# Mutating a minibinder against a Rieske domain

A tryptophan sits in a loop, surrounded by acidic residues, on our target, a Rieske domain-containing protein from Actinomycetes. Every structure and binding outcome here is computed, not measured.

Target: MAEPLPEQFVAVAAEDELWDGEMASYEIDGSEVLLLRLDGEYRAYNGECPHQSTPLVEGELDGYTLTCRTHEWSFDARTGAGLNPAMARLRRHEVRLSDGCVWVSRSEERGIRS

Starting minibinder, 86 residues: SLEEAERIAERVKKAILEELGLEAEVEGDINFLGKYLIRVVYREKGEEKVVRVFYYPDGINNLTVAAKNKEMARKIKDVVKEVVSQ

Predicted complex (target, then binder):
Amino acid sequence: MAEPLPEQFVAVAAEDELWDGEMASYEIDGSEVLLLRLDGEYRAYNGECPHQSTPLVEGELDGYTLTCRTHEWSFDARTGAGLNPAMARLRRHEVRLSDGCVWVSRSEERGIRS
Amino acid sequence: SLEEAERIAERVKKAILEELGLEAEVEGDINFLGKYLIRVVYREKGEEKVVRVFYYPDGINNLTVAAKNKEMARKIKDVVKEVVSQ
């Protein structure tokens, strides 16, 4: 098996679709996934704010800080770690670049701690 | 289709002018993944700015905006969303 099964990953974007500092929402299996690009690297998270499920894509990405629109919870976009409140955490999806595309895993990363 | 993307771009250009007062060049394209690209180019204080909006022609809910000016990008995204919902 040279690569993961196709069913585990979905091609959501062309590799050059987003520029650094941009983010977009994509639908995978009826759920929203947030994709963002920072320093030339893509990162993907569950698209709903953990507070009240507000779409994170409707918020702001300023430098490395992602801020939710509704109650202004904020996160380090590079890692998904909460900044305010510090206990919050975004749920990550794996990202792979292949064949000119950005592929995002259907499942969130398992609950492996730091 | 490319023709449909171009037609949408013409409608977006008109709507952006009417709703935002923004005079812009607007192009429509489709990429190899089947997403429409609506590219809006305008000037602000002599600087050229670009806002790019991506979406699937047969799907909804995956409308993405890419720009440095987040406030204007949100306004343009809303216009595009309104146009493609017609």
């Amino acid at each position: 098996m040279a690569e993961p099964l196709p069913e585990q990953f979905v091609a959501v974007a062309a590799e050059d679709e987003l520029w650094d500092g941009e983010m977009a929402s994509y639908e995978i299996d009826g759920s929203e996934v947030l994709l963002l690009r920072l320093d030339g690297e893509y990162r993907a998270y569950n698209g709903e704010c953990p507070h009240q499920s507000t779409p994170l894509v409707e918020g702001e990405l300023d430098g490395y800080t992602l801020t939710c629109r509704t109650h202004e919870w904020s996160f380090d976009a590079r890692t998904g770690a909460g900044l305010n409140p510090a206990m919050a955490r975004l749920r990550r999806h794996e990202v792979r670049l292949s064949d000119g595309c950005v592929w995002v895993s259907r499942s969130e990363e398992r609950g492996i701690r730091s | 289709s490319l023709e449909e993307a171009e037609r949408i771009a013409e409608r977006v250009k008109k709507a952006i002018l009417e709703e935002l007062g923004l005079e812009a060049e607007v192009e429509g394209d489709i990429n190899f993944l089947g997403k429409y690209l609506i590219r809006v180019v305008y000037r602000e204080k002599g600087e050229e700015k670009v806002v790019r909006v991506f979406y699937y022609p047969d799907g909804i809910n995956n409308l993405t905006v890419a720009a440095k000016n987040k406030e204007m990008a949100r306004k343009i995204k809303d216009v595009v969303k309104e146009v493609v919902s017609q």

Each step mutates the binder and compares it with the parent, the best design so far. The starting design has no reliably predicted pose.

## Step 1: L33F and F54L

Q: Do L33F and F54L hurt or help predicted binding?

A: They hurt. Loop position 33 gains a ring and position 54, on the third strand, loses one. Neither design docks convincingly, so contacts offer no explanation.

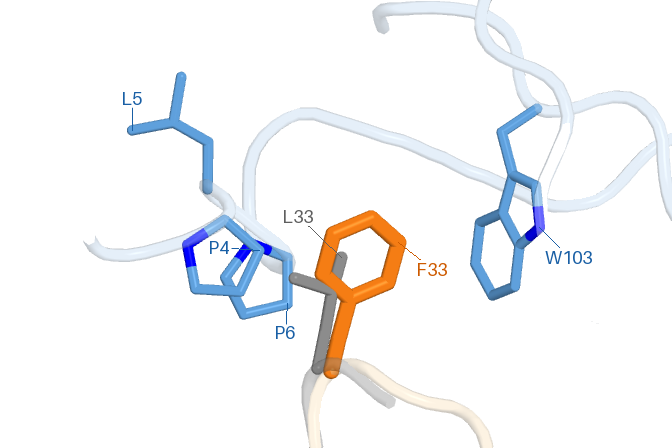
L33F near target Pro4, Leu5, Pro6 and Trp103, with the old side chain gray, the new one orange and target residues blue. Only one of the repeated predictions is pictured each time, with dashes for its possible hydrogen bonds; the text follows the consensus of the predictions, so the two can differ.

## Step 2: R52A

Q: Is R52A a predicted upgrade?

A: No, a downgrade. The third strand loses a long, positive side chain, and the pose remains too uncertain to say why that matters.

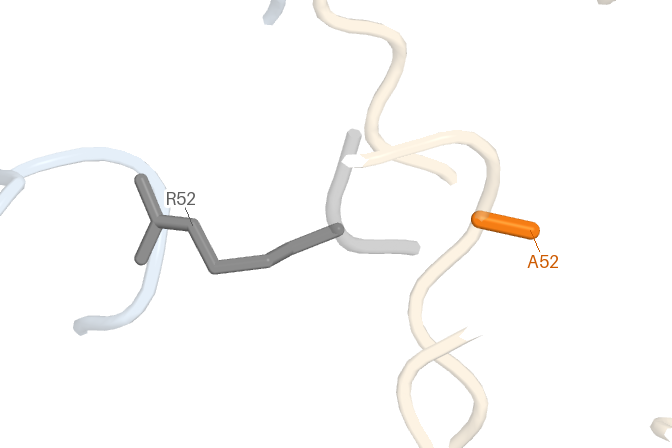
R52A, with no target residue close enough to draw.

## Step 3: R52W and N61L

Q: If we swap in R52W and N61L, does the modelled hold change?

A: Yes, it weakens. Strand position 52 and loop position 61 both turn hydrophobic, still without a dependable pose to interpret.

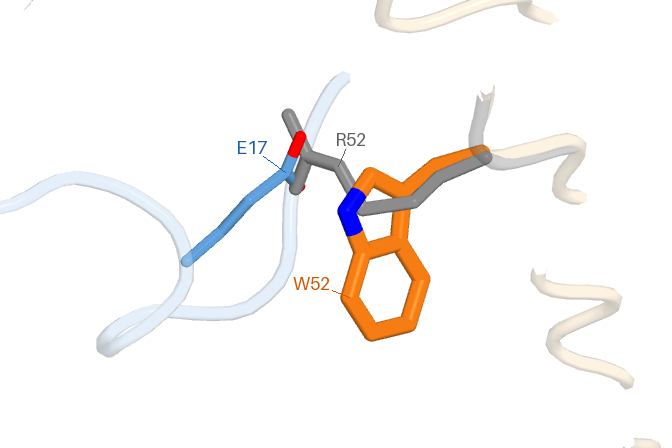
R52W near target Glu17.

## Step 4: N61D and K70R

Q: Do N61D and K70R help or hurt in the model?

A: They help, and a credible pose appears. The binder's Asp61 makes no lasting contact, while Arg70, on its second helix, grazes target Met23, Val57 and Gly59. We cannot divide the credit, and both mutations enter the parent.

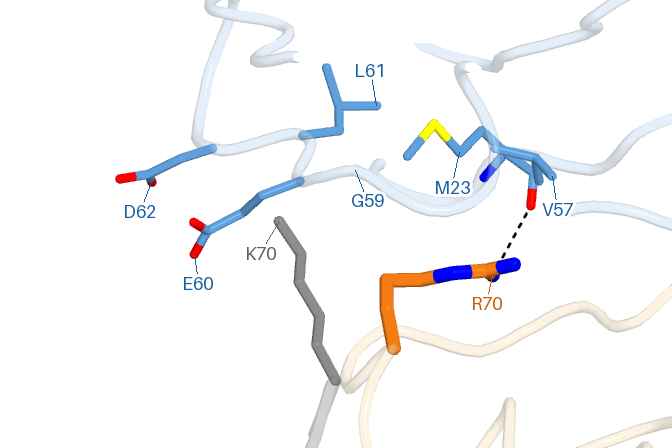
K70R near target Met23, Val57 and Gly59.

## Step 5: L37V

Q: Is L37V an upgrade in predicted binding?

A: No, a large downgrade, with no trustworthy pose. Leu37, on the binder's second strand, has no steady contact to lose, so any effect of shortening it is presumably indirect.

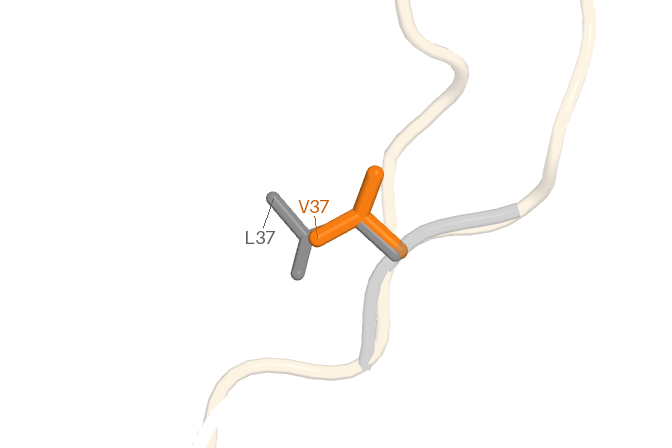
L37V on the parent's pose, with no target residue nearby.

## Step 6: K35Q and F54M

Q: With K35Q and F54M, is the binder expected to hold on differently?

A: Yes, far less well, and the pose becomes uncertain. In the parent, second-strand Lys35 hydrogen-bonds to the target's Val12 backbone and forms a salt bridge with its Glu17, against which binder Phe54 also rests. Losing either the charge or the ring could be responsible.

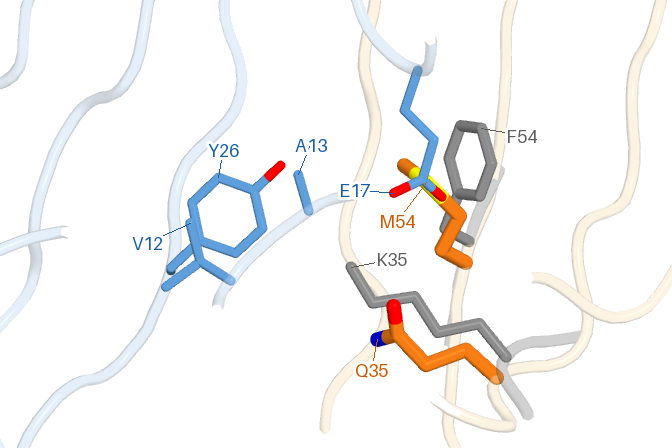
K35Q and F54M near target Val12, Ala13, Glu17 and Tyr26.

## Step 7: K35Q

Q: Does K35Q alone hurt or help predicted binding?

A: It hurts badly, and is enough to unsettle the pose. Glutamine can donate hydrogen bonds but cannot form a salt bridge, which suggests that pairing with target Glu17 matters.

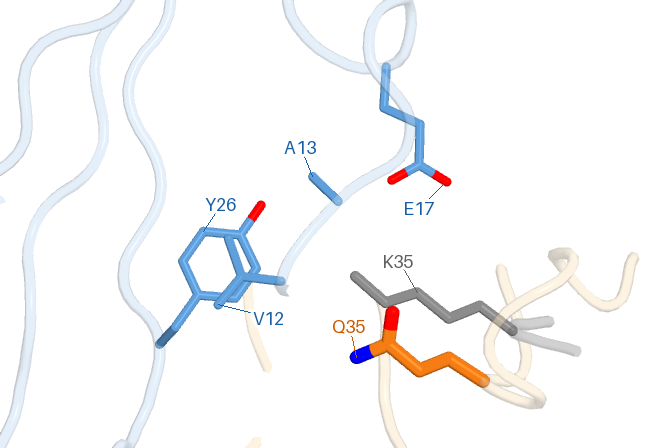
K35Q near target Val12 and Glu17.

## Step 8: F32V and L33I

Q: Do F32V and L33I make a computed upgrade?

A: No, a steep downgrade, without a reliable pose. In the parent's loop, Phe32 lies against target Ala14, Gly100 and Cys101, and Leu33 against Ala13 and Ala14. Such small residues offer a shallow surface, which side chains branching close to the backbone may cover poorly.

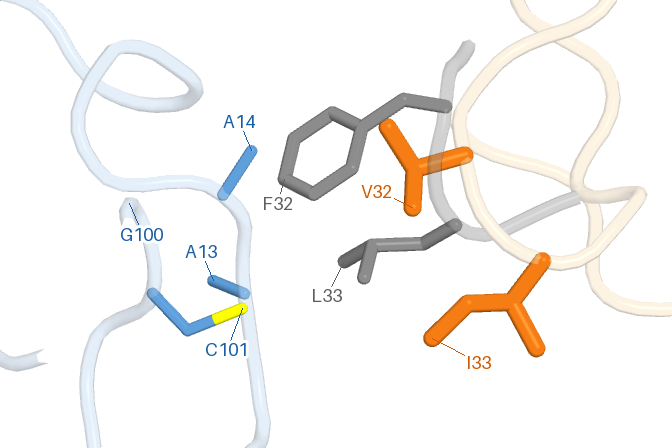
F32V and L33I near target Ala13, Ala14, Gly100 and Cys101.

## Step 9: L33G and F54M

Q: If we swap in L33G and F54M, does the predicted grip change?

A: Yes, it weakens sharply, leaving no clear pose. Glycine removes the side chain covering target Ala13 and Ala14, and flexible methionine replaces the flat ring against Glu17. Either could cost packing.

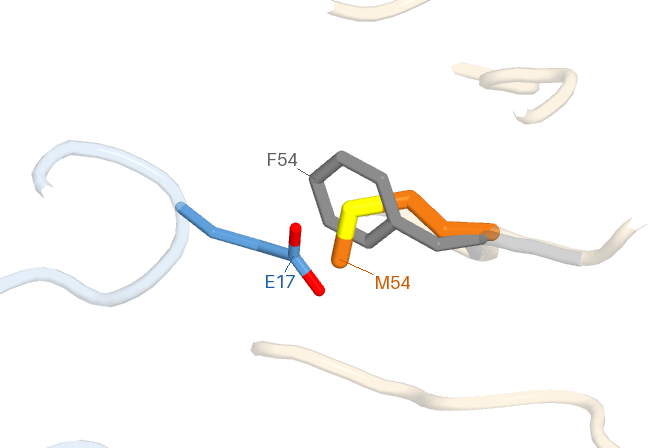
F54M near target Glu17.

## Step 10: K35R and R74N

Q: Do K35R and R74N help or hurt modelled binding?

A: They hurt greatly, and the docking becomes unreliable. Arginine keeps the charge that pairs with target Glu17, and Arg74, on the binder's second helix, only brushes target Glu58 in the parent. These contacts leave the size of the loss unexplained.

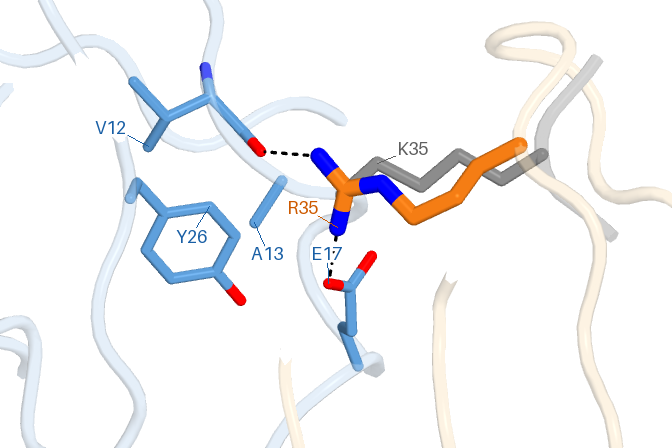
K35R near target Val12, Glu17 and Tyr26.

## Step 11: R52I and R74M

Q: Are R52I and R74M a predicted upgrade?

A: No, a major downgrade, with no settled pose. The parent's Arg52 hydrogen-bonds to the target's Glu17 backbone, lies against its tryptophan, Trp19, and forms a salt bridge with Glu22. Isoleucine cannot supply those polar interactions, a likely cost, though R74M also removes a charge near target Glu58.

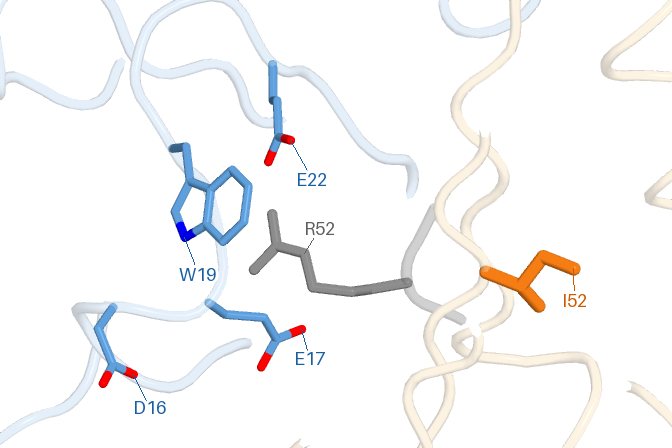
R52I near target Glu17, Trp19 and Glu22.

## Step 12: N31A and R52E

Q: With N31A and R52E, does the computed hold differ?

A: Yes, it is much weaker and the pose is in doubt. First-strand Asn31 only skims target Ala14 and Glu17 in the parent. The likelier cause is binder Glu52, which brings negative charge toward target Glu22.

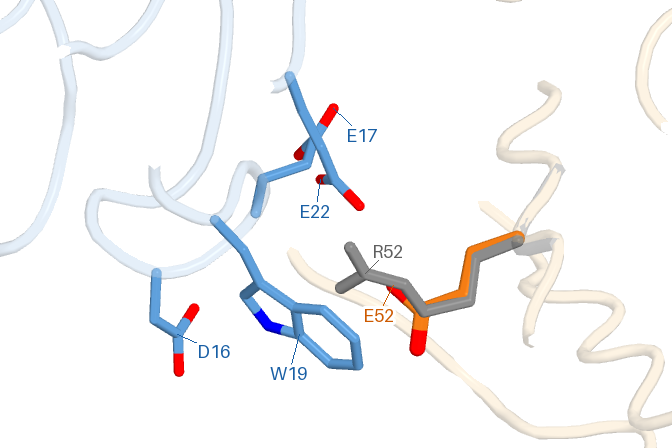
R52E near target Asp16, Glu17, Trp19 and Glu22.

## Step 13: L33V and K35V

Q: Do L33V and K35V hurt or help predicted binding?

A: They hurt severely, and no convincing pose remains. Valine has less reach toward target Ala13 and Ala14 at position 33, and at 35 it cannot replace lysine's polar bonds to target Val12 and Glu17. Both may contribute.

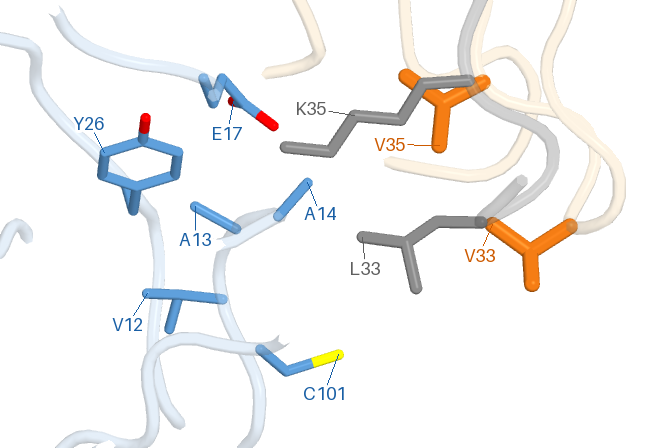
K35V and L33V near target Val12, Ala13, Ala14 and Glu17.

## Step 14: K35R and A67Q

Q: Are K35R and A67Q an upgrade in the model?

A: No, a downgrade. Arg35 keeps lysine's bonds to target Val12 and Glu17, and also packs against and hydrogen-bonds to target Tyr26. Loop position 67 trades a light touch on target Glu22 for one on Gly21.

The pose shifts, however. Binder Asn31 gains a hydrogen bond to target Glu17, but binder Leu33 and Thr64 lose their packing on target Ala14 and Tyr26, respectively. Those losses may outweigh the gains.

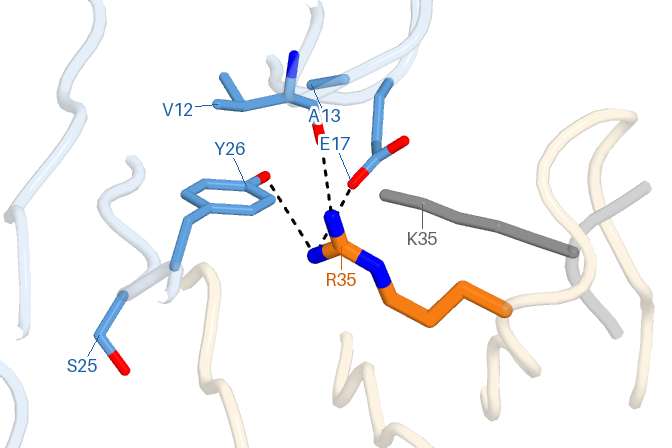
K35R near target Val12, Glu17 and Tyr26.

## Step 15: A66T and A67G

Q: If we swap in A66T and A67G, does the predicted hold change?

A: Yes, the binder holds on far better. Where its Ala66 only grazes target Glu17, Leu18 and Glu22, the larger Thr66 packs against Leu18. Gly67, like the alanine, just touches target Glu22. Added packing and a more pliable loop may both help, and the pair is carried forward.

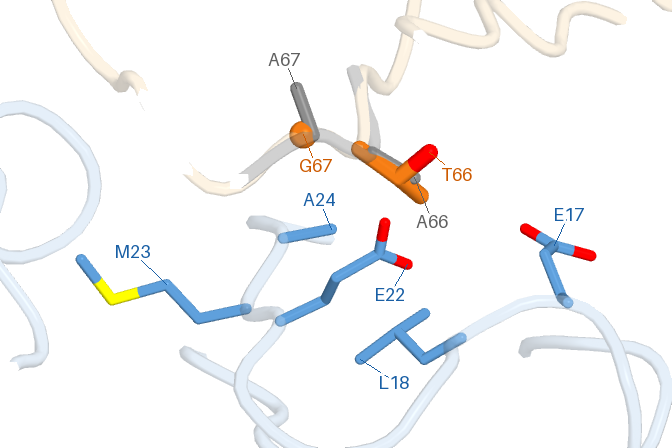
A66T and A67G near target Glu17, Leu18 and Glu22.

## Step 16: K35Q

Q: In this parent, does K35Q help or hurt predicted binding?

A: It hurts heavily, and the pose again becomes unreliable. The revised loop apparently cannot compensate for losing the lysine that engages target Val12 and Glu17.

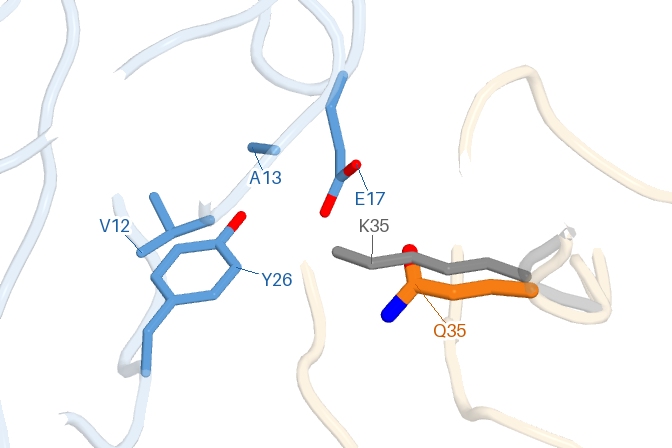
K35Q on the parent's pose, near target Val12 and Glu17.

## Step 17: R52A and K68S

Q: Are R52A and K68S a computed upgrade?

A: No, a large downgrade. Ala52 keeps none of arginine's contacts with target Glu17, Trp19 and Glu22. Loop position 68 trades packing on target Gly21 for a hydrogen bond to Glu60.

Elsewhere, binder Arg39 meets target Trp19, and binder Asn69 engages target Val57 and Glu58, but the binder's Thr66 and Arg70 lose target Leu18 and Met23. Removing Arg52 plausibly drives this rearrangement, though K68S may share in it.

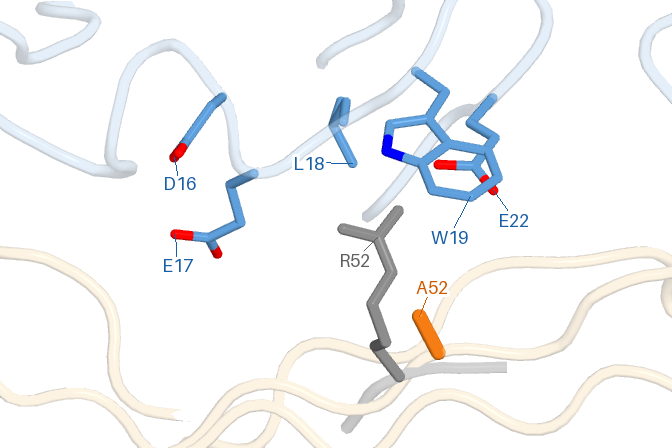
R52A near target Glu17, Trp19 and Glu22.

## Step 18: L37V

Q: With L37V in this parent, does the modelled hold change?

A: Yes, it holds on better, and the mutation is kept. Neither leucine nor valine steadily touches the target, but the binder's Gly67 backbone gains a hydrogen bond to target Glu22. The same mutation is very costly in step 5, before A66T and A67G, so its effect seems indirect and dependent on that loop.

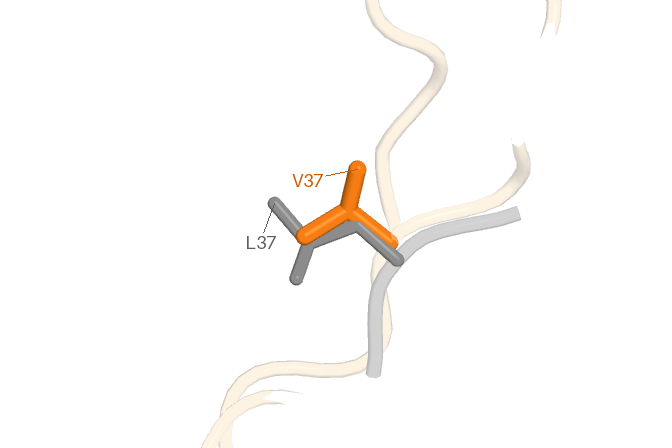
L37V, with no target residue close enough to draw.

## What this target wants from a binder

The best design carries L37V, N61D, A66T, A67G and K70R. It is predicted to bind far better than the start, with a confidently modelled interface.

Final design: SLEEAERIAERVKKAILEELGLEAEVEGDINFLGKYVIRVVYREKGEEKVVRVFYYPDGIDNLTVTGKNREMARKIKDVVKEVVSQ

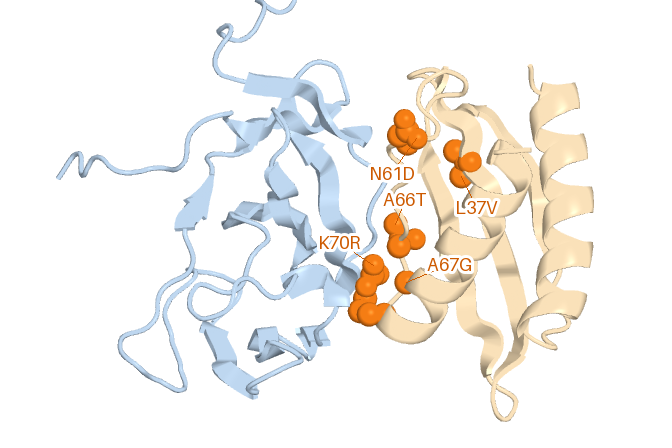
The final complex, with the target pale blue, the binder pale orange and mutated side chains as orange spheres.

The predictions favor positive side chains facing the acidic residues around target Trp19: binder Lys35 for Glu17 and the Val12 backbone, and binder Arg52 for Glu22, the Glu17 backbone and the tryptophan itself.

Around these, they favor hydrophobic cover. The binder's Phe32 and Leu33 spread over the target's Ala13, Ala14, Gly100 and Cys101, while its Val50 meets Trp19 and its Phe54 meets Glu17.

In the binder's other contacting loop, they favor threonines and a glycine: Thr64 against target Tyr26 and the Ser25 backbone, Thr66 against target Leu18, and Gly67 offering its backbone to target Glu22. Nearby, binder Lys68 rests on target Gly21, and binder Arg70 bonds to the backbones of target Met23 and Val57.

The predictions argue against removing the charge at binder position 35 or 52. Variants with arginine at 35, or with replacements at 32, 33 or 54, also fare worse, though always with a second mutation present. Valine at 37 is favored only alongside Thr66 and Gly67.